The chemical problem at this site was to cover a broad, largely hydrophobic helical surface while accommodating the charged and hydroxyl-bearing side chains scattered through it. The target was the C-terminal domain of glutathione S-transferase 1, isoform B, from Anopheles gambiae, and the binder was a 67-residue helical miniprotein.

Target sequence: DPQKRAIVNQRLYFDMGTLYQRFGDYYYPQIFEGAPANETNFAKIGEALAFLDTFLEGERFVAGGNGYSLADISLYATLTTFEVAGYDFSAYVNVLRWYKSMPELIPASDTNRSWAEAARPF

Starting binder: SKAKRKEAKEYFEKVYKEMPELYARMQKIVEENGPEPSEKDLAEVATEAFKLRPQGFVKIVEIVKSN

All structures and outcomes here were computed, and none was measured. Each step substituted binder residues in the reference, meaning the best design up to that point.

## Step 1: Ala43Gln

Ala43Gln, in the binder's second helix, was predicted to be neutral. Alanine only grazed target Pro107 and Ala108, whereas glutamine reached far enough to rest against Pro107. That closer approach to the target loop brought no evident advantage, and the starting design remained the reference.

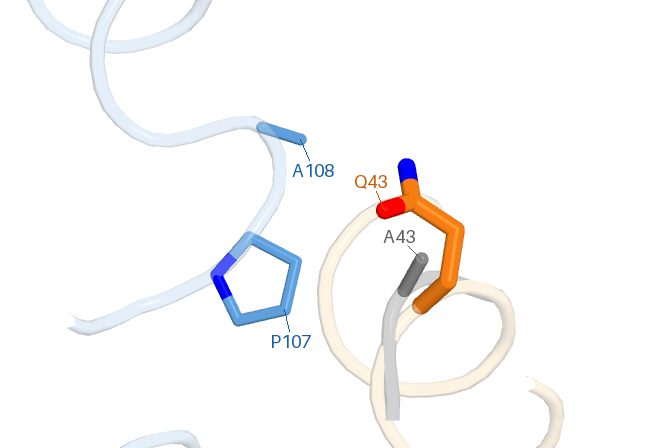
Ala43Gln beside target Pro107 and Ala108, with the old side chain gray, the new one orange and target residues blue. Throughout, dashed lines are the polar contacts of just the one model drawn; a bond that most other predictions lack is treated as absent in the text.

## Step 2: Val58Ile

Val58Ile, further along the same helix, left predicted binding unchanged. Isoleucine kept valine's contact with target Val84 and extended to Trp115 and Ala119. There seemed to be room for the extra carbon but little need for it, so valine stayed.

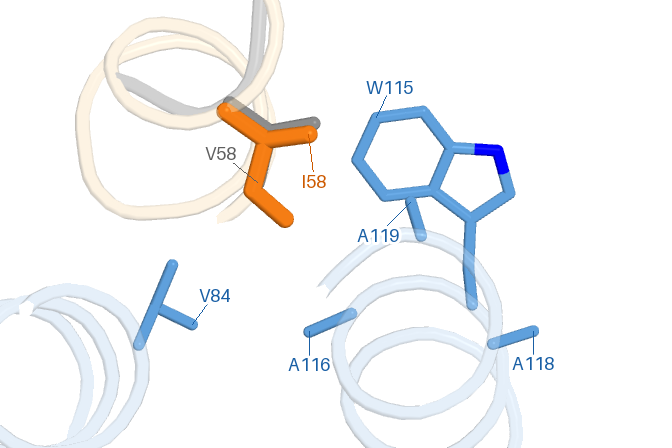
Val58Ile with target Val84, Trp115 and Ala119.

## Step 3: Ile60Phe

Ile60Phe, also in the second helix, underperformed in silico and was dropped. Isoleucine lay against target Phe32, while the new ring touched both Phe32 and Tyr28, and binder Pro54 gained target Thr81. These added contacts did not explain the decline.

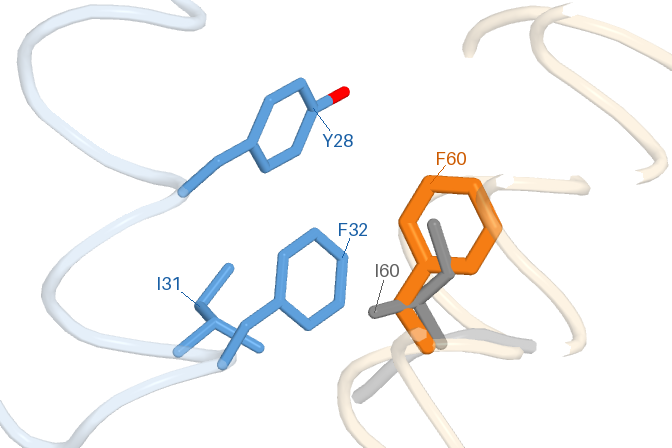
Ile60Phe with target Tyr28, Ile31 and Phe32.

## Step 4: Gln27Leu + Arg53Lys

Gln27Leu + Arg53Lys was predicted to boost binding and became the reference. In the first helix, glutamine had touched only target Tyr13, whereas leucine spread its nonpolar surface over Asn9, Leu12 and Tyr13.

In the second helix, arginine had rested against target Tyr20 and Ala77. Lysine kept those contacts, formed a salt bridge with target Asp15, and hydrogen-bonded to Thr78 and to both the side chain and backbone of Ser74. Its compact ammonium group plausibly suited this cluster of oxygens. Binder Met19 also gained target Tyr20, and binder Pro54 gained target Thr81. Neither substitution was tested alone, so the credit belonged to the pair.

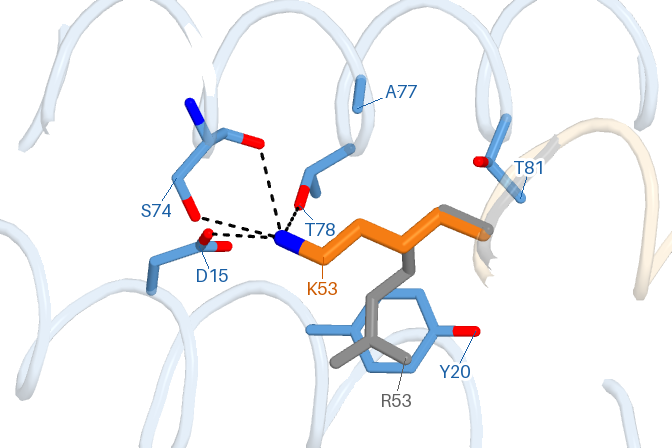
Arg53Lys among target Asp15, Tyr20, Ser74, Ala77 and Thr78.

## Step 5: Lys9Trp

Predicted binding was unchanged by Lys9Trp in the first helix, and lysine was retained. Both side chains leaned on target Phe32, suggesting that lysine's hydrocarbon stem served about as well there as a large aromatic ring.

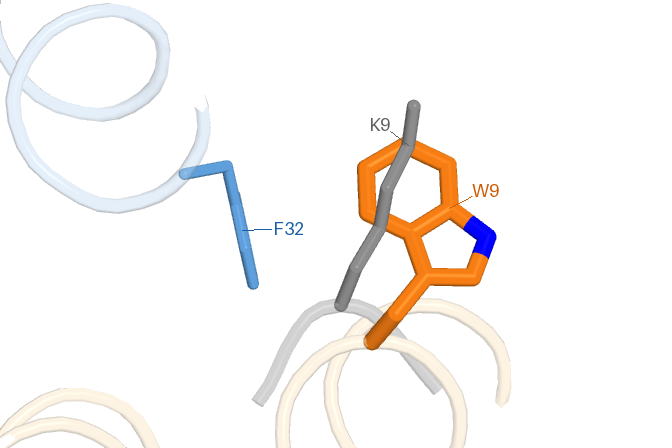
Lys9Trp next to target Phe32.

## Step 6: Ala49Ser

Ala49Ser, in the second helix, was neutral in silico and was not kept. Alanine merely brushed target Ala77, and serine was similarly peripheral to Ile73 and Ala77. Its hydroxyl gained no hydrogen bond to the target.

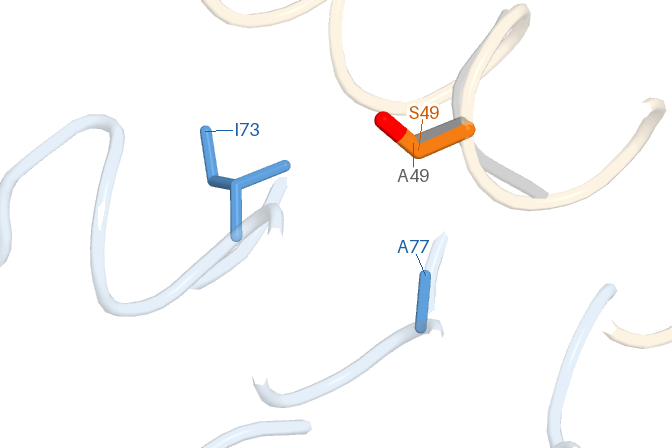
Ala49Ser near target Ile73 and Ala77.

## Step 7: Lys9Thr + Pro54Ala

Lys9Thr + Pro54Ala was predicted to be deleterious, so the reference stood. The shorter threonine nearly lost touch with target Phe32. In the second helix, proline had covered target Ala77, Thr80 and Thr81. Alanine gave up Ala77, picked up Trp115 and made a hydrogen bond from its backbone to Thr81. Either loss of packing could have been responsible.

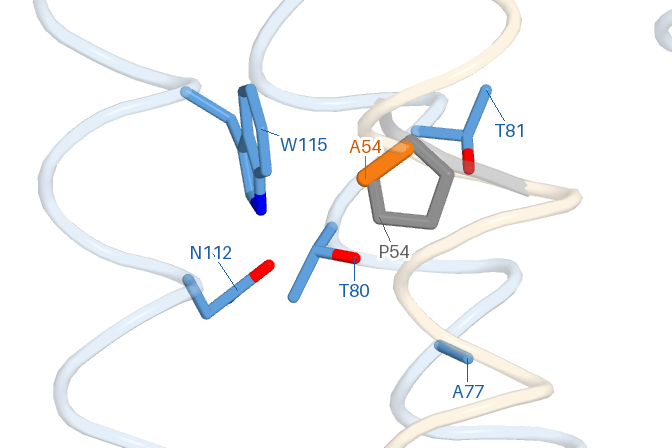
Pro54Ala with target Ala77, Thr80, Thr81 and Trp115.

## Step 8: Ala8Val + Lys53Arg

Predicted binding was much weaker with Ala8Val + Lys53Arg, and the pair was discarded. In the first helix, valine still met target Phe32 as alanine had, but binder Arg5 and Lys9 lost their packing against that ring. Arginine at position 53 retained the salt bridge to target Asp15 and the hydrogen bond to Thr78, while losing the bonds to Ser74.

A salt bridge alone was therefore no guarantee of a favorable prediction. A poorer fit for arginine, crowding by valine, or both might have caused the large drop.

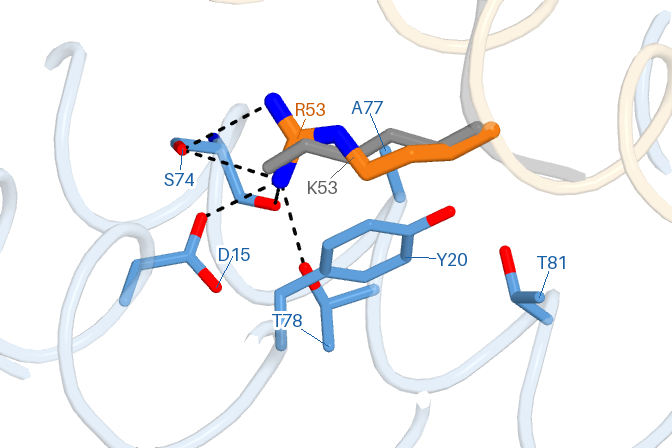
Lys53Arg among target Asp15, Tyr20, Ser74 and Thr78.

## Step 9: Phe57Tyr

Phe57Tyr, in the second helix, was predicted to be neutral. Both rings occupied the hydrophobic pocket formed by target Phe23, Tyr28, Ile31, Thr81, Val84 and Ala85. The hydroxyl appeared to be tolerated without adding a hydrogen bond to the target, and phenylalanine stayed.

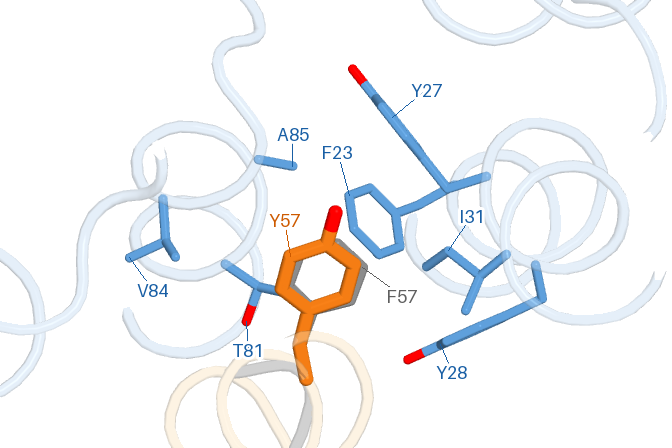
Phe57Tyr with target Phe23, Tyr28, Ile31 and Val84.

## Step 10: Lys53Leu + Pro54Asn

Lys53Leu + Pro54Asn was predicted to diminish binding and was not carried forward. Leucine preserved the packing against target Tyr20 and Ala77 but could not reproduce lysine's polar bonds to Asp15, Ser74 and Thr78. Asparagine hydrogen-bonded to target Thr80 while giving up Ala77 and Thr81.

Binder Phe50 also lost target Ala108, and binder Val58 lost target Trp115. Removing the polar network was a plausible cost, though inseparable from the packing changes.

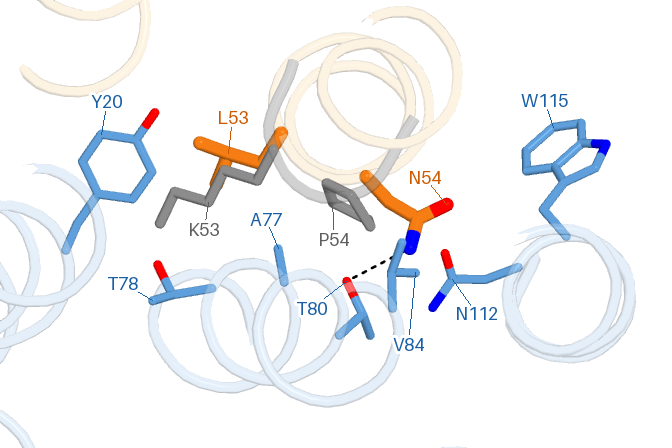
Lys53Leu + Pro54Asn with target Tyr20, Ala77, Thr78 and Thr80.

## Step 11: Glu31Pro + Pro54Leu

Glu31Pro + Pro54Leu underperformed the reference in silico and was set aside. Position 31, in the first helix, only skimmed target Arg5 with either residue. Leucine at 54 lost target Ala77, lay against Thr80, Val84 and Ala116, and bonded through its backbone to Thr81.

Binder Glu32 gained a backbone hydrogen bond to target Arg5, but binder Pro35, Pro37 and Val58 lost target Lys4, Leu70 and Val84, respectively. The new proline may have distorted the helix and adjoining loop, or leucine may have displaced its neighbors.

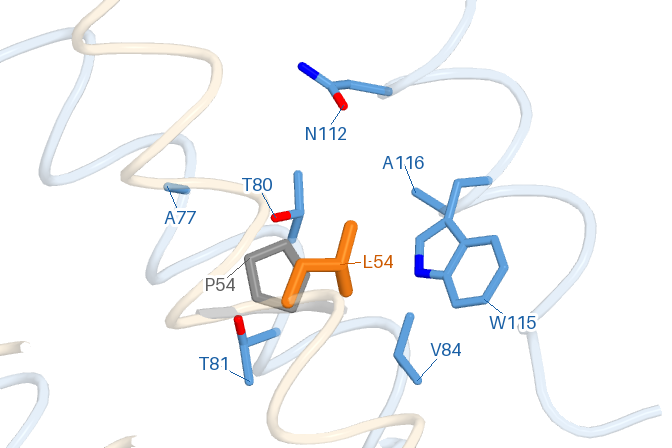
Pro54Leu with target Ala77, Thr80, Thr81, Val84 and Ala116.

## Step 12: Phe57Trp

Phe57Trp left predicted binding essentially unchanged and was not adopted. Tryptophan kept phenylalanine's partners, added target Tyr27 and Pro121, and hydrogen-bonded to the backbone of Ala119. The pocket apparently accepted a larger ring without rewarding it.

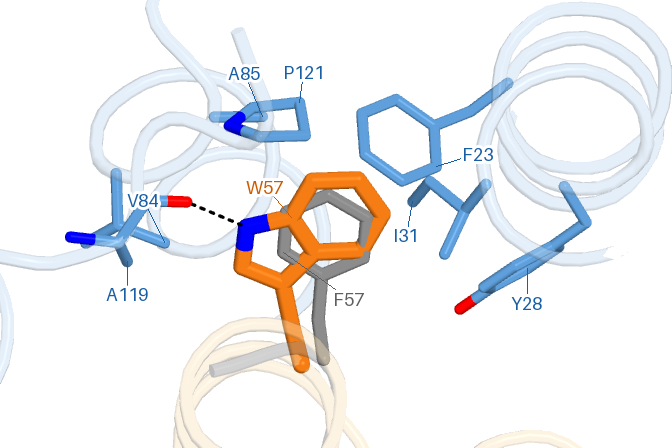
Phe57Trp with target Phe23, Tyr28, Ala119 and Pro121.

## Step 13: Phe12Val + Phe50Val

Predicted binding was reduced by Phe12Val + Phe50Val, so both rings stayed. In the first helix, valine at 12 still reached target Tyr28 and Phe32. In the second, Phe50 had covered target Tyr76, Ala77, Ile106, Ala108, Ser109 and Asn112, whereas valine made no lasting contact.

Binder Tyr16 gained target Tyr28, while binder Ile60 lost target Phe32. Uncovering the patch beneath position 50 seemed the likeliest cause, although that substitution was not isolated.

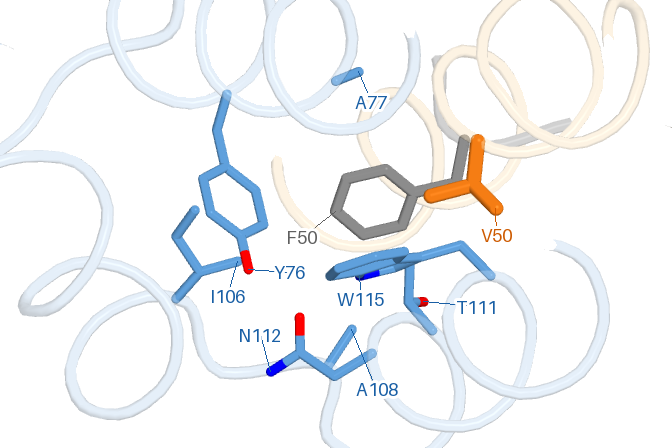
Phe50Val with target Tyr76, Ala77, Ile106 and Asn112.

## Step 14: Leu42Ala

Leu42Ala, early in the second helix, outperformed the reference in silico and replaced it. Leucine had touched target Tyr68, Leu70 and Ile73, while alanine met Tyr68 and Pro107. In the binder's loop, Glu36 gained a salt bridge to target Lys4, and Pro37 settled against target Tyr68 and Ser69.

The smaller side chain may have let that loop sit closer, outweighing binder Phe50's loss of target Ile106 and Ala108.

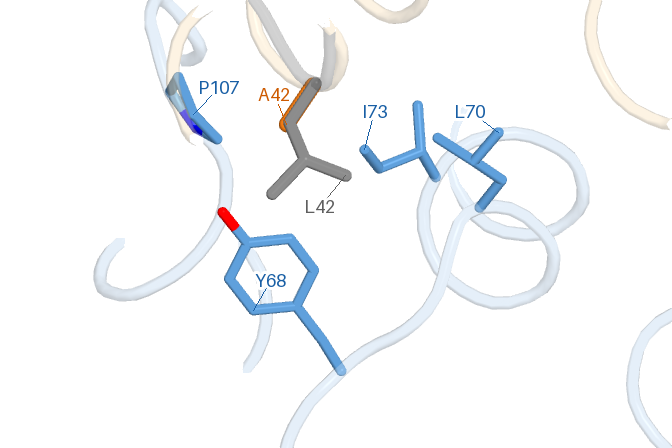
Leu42Ala with target Tyr68, Leu70, Ile73 and Pro107.

## Step 15: Glu36Phe

The loop substitution Glu36Phe was predicted to be neutral, and glutamate remained. Phenylalanine exchanged the salt bridge with target Lys4 for contact with Gly67. Either the new packing compensated or the bridge had contributed little.

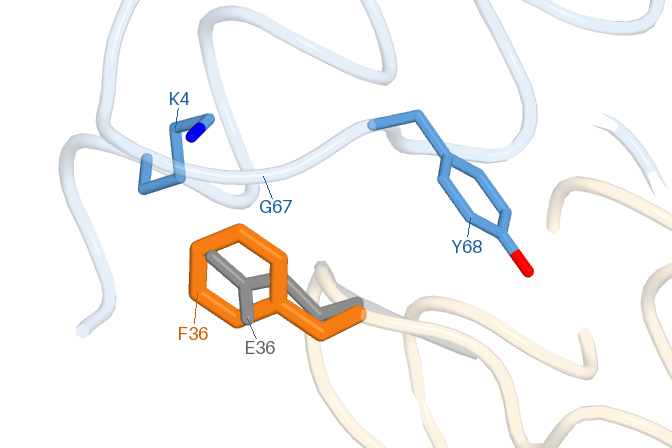
Glu36Phe near target Lys4, Gly67 and Tyr68.

## Step 16: Glu36Gln + Phe57Met

With Glu36Gln + Phe57Met, predicted binding was unchanged and the reference held. Glutamine lost the bridge to target Lys4 and only grazed Gly67 and Tyr68. Methionine kept phenylalanine's pocket contacts except target Ala85. Binder Lys53 and Pro54 also lost packing against target Thr78 and Thr81, respectively. Unless opposing effects cancelled, neither the loop's salt bridge nor a ring at 57 was essential.

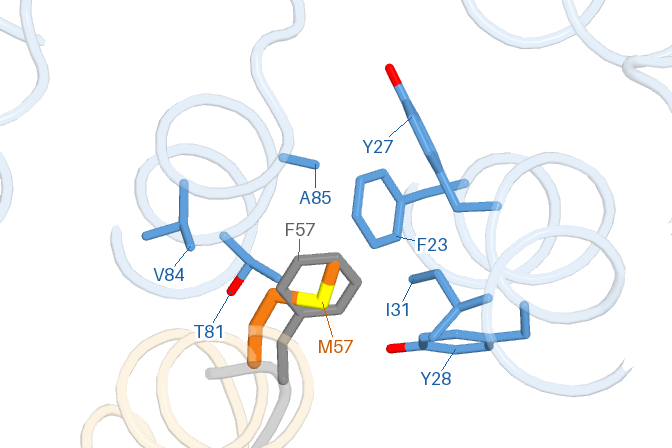
Phe57Met with target Phe23, Tyr28, Ile31, Val84 and Ala85.

## What the predictions favored

The best design carried Gln27Leu + Leu42Ala + Arg53Lys. Its predicted binding was much stronger than that of the start, and its interface was modelled with confidence.

Final binder: SKAKRKEAKEYFEKVYKEMPELYARMLKIVEENGPEPSEKDAAEVATEAFKLKPQGFVKIVEIVKSN

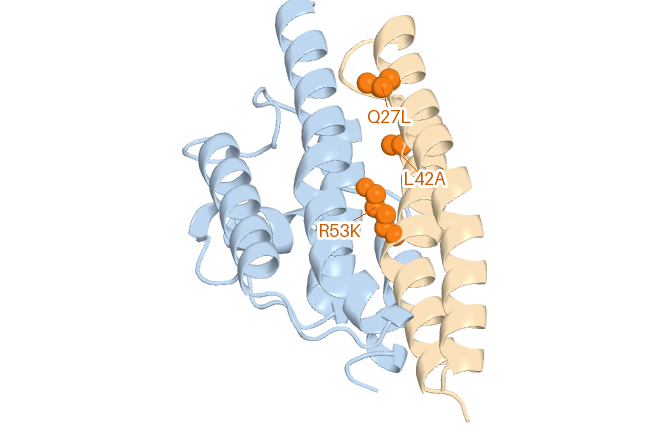
The whole final complex, with the target pale blue, the binder pale orange and the substituted Leu27, Ala42 and Lys53 side chains as orange spheres.

The predictions favored hydrophobic packing around a well-fitted positive charge. Binder Lys53 supplied that charge to target Asp15, Ser74 and Thr78, and was favored together with a nonpolar Leu27 facing target Leu12 and Tyr13. A small residue at binder position 42 was the only benefit shown by a single substitution.

The favored design also kept an aromatic ring at 50 and proline at 54, although the evidence for both came from paired substitutions. Position 57 filled its pocket about equally well with phenylalanine, tyrosine, tryptophan or methionine, all sizeable and largely nonpolar. Binder Arg5, Ala8, Lys9, Phe12 and Ile60 surrounded target Phe32.

The predictions argued against phenylalanine at 60 and against the pairs that replaced Lys53, replaced Pro54 or trimmed Phe12 and Phe50, with a particularly large penalty for Ala8Val + Lys53Arg. Extra bulk at 9, 43, 57 or 58 earned nothing in silico, even where it reached more of the target.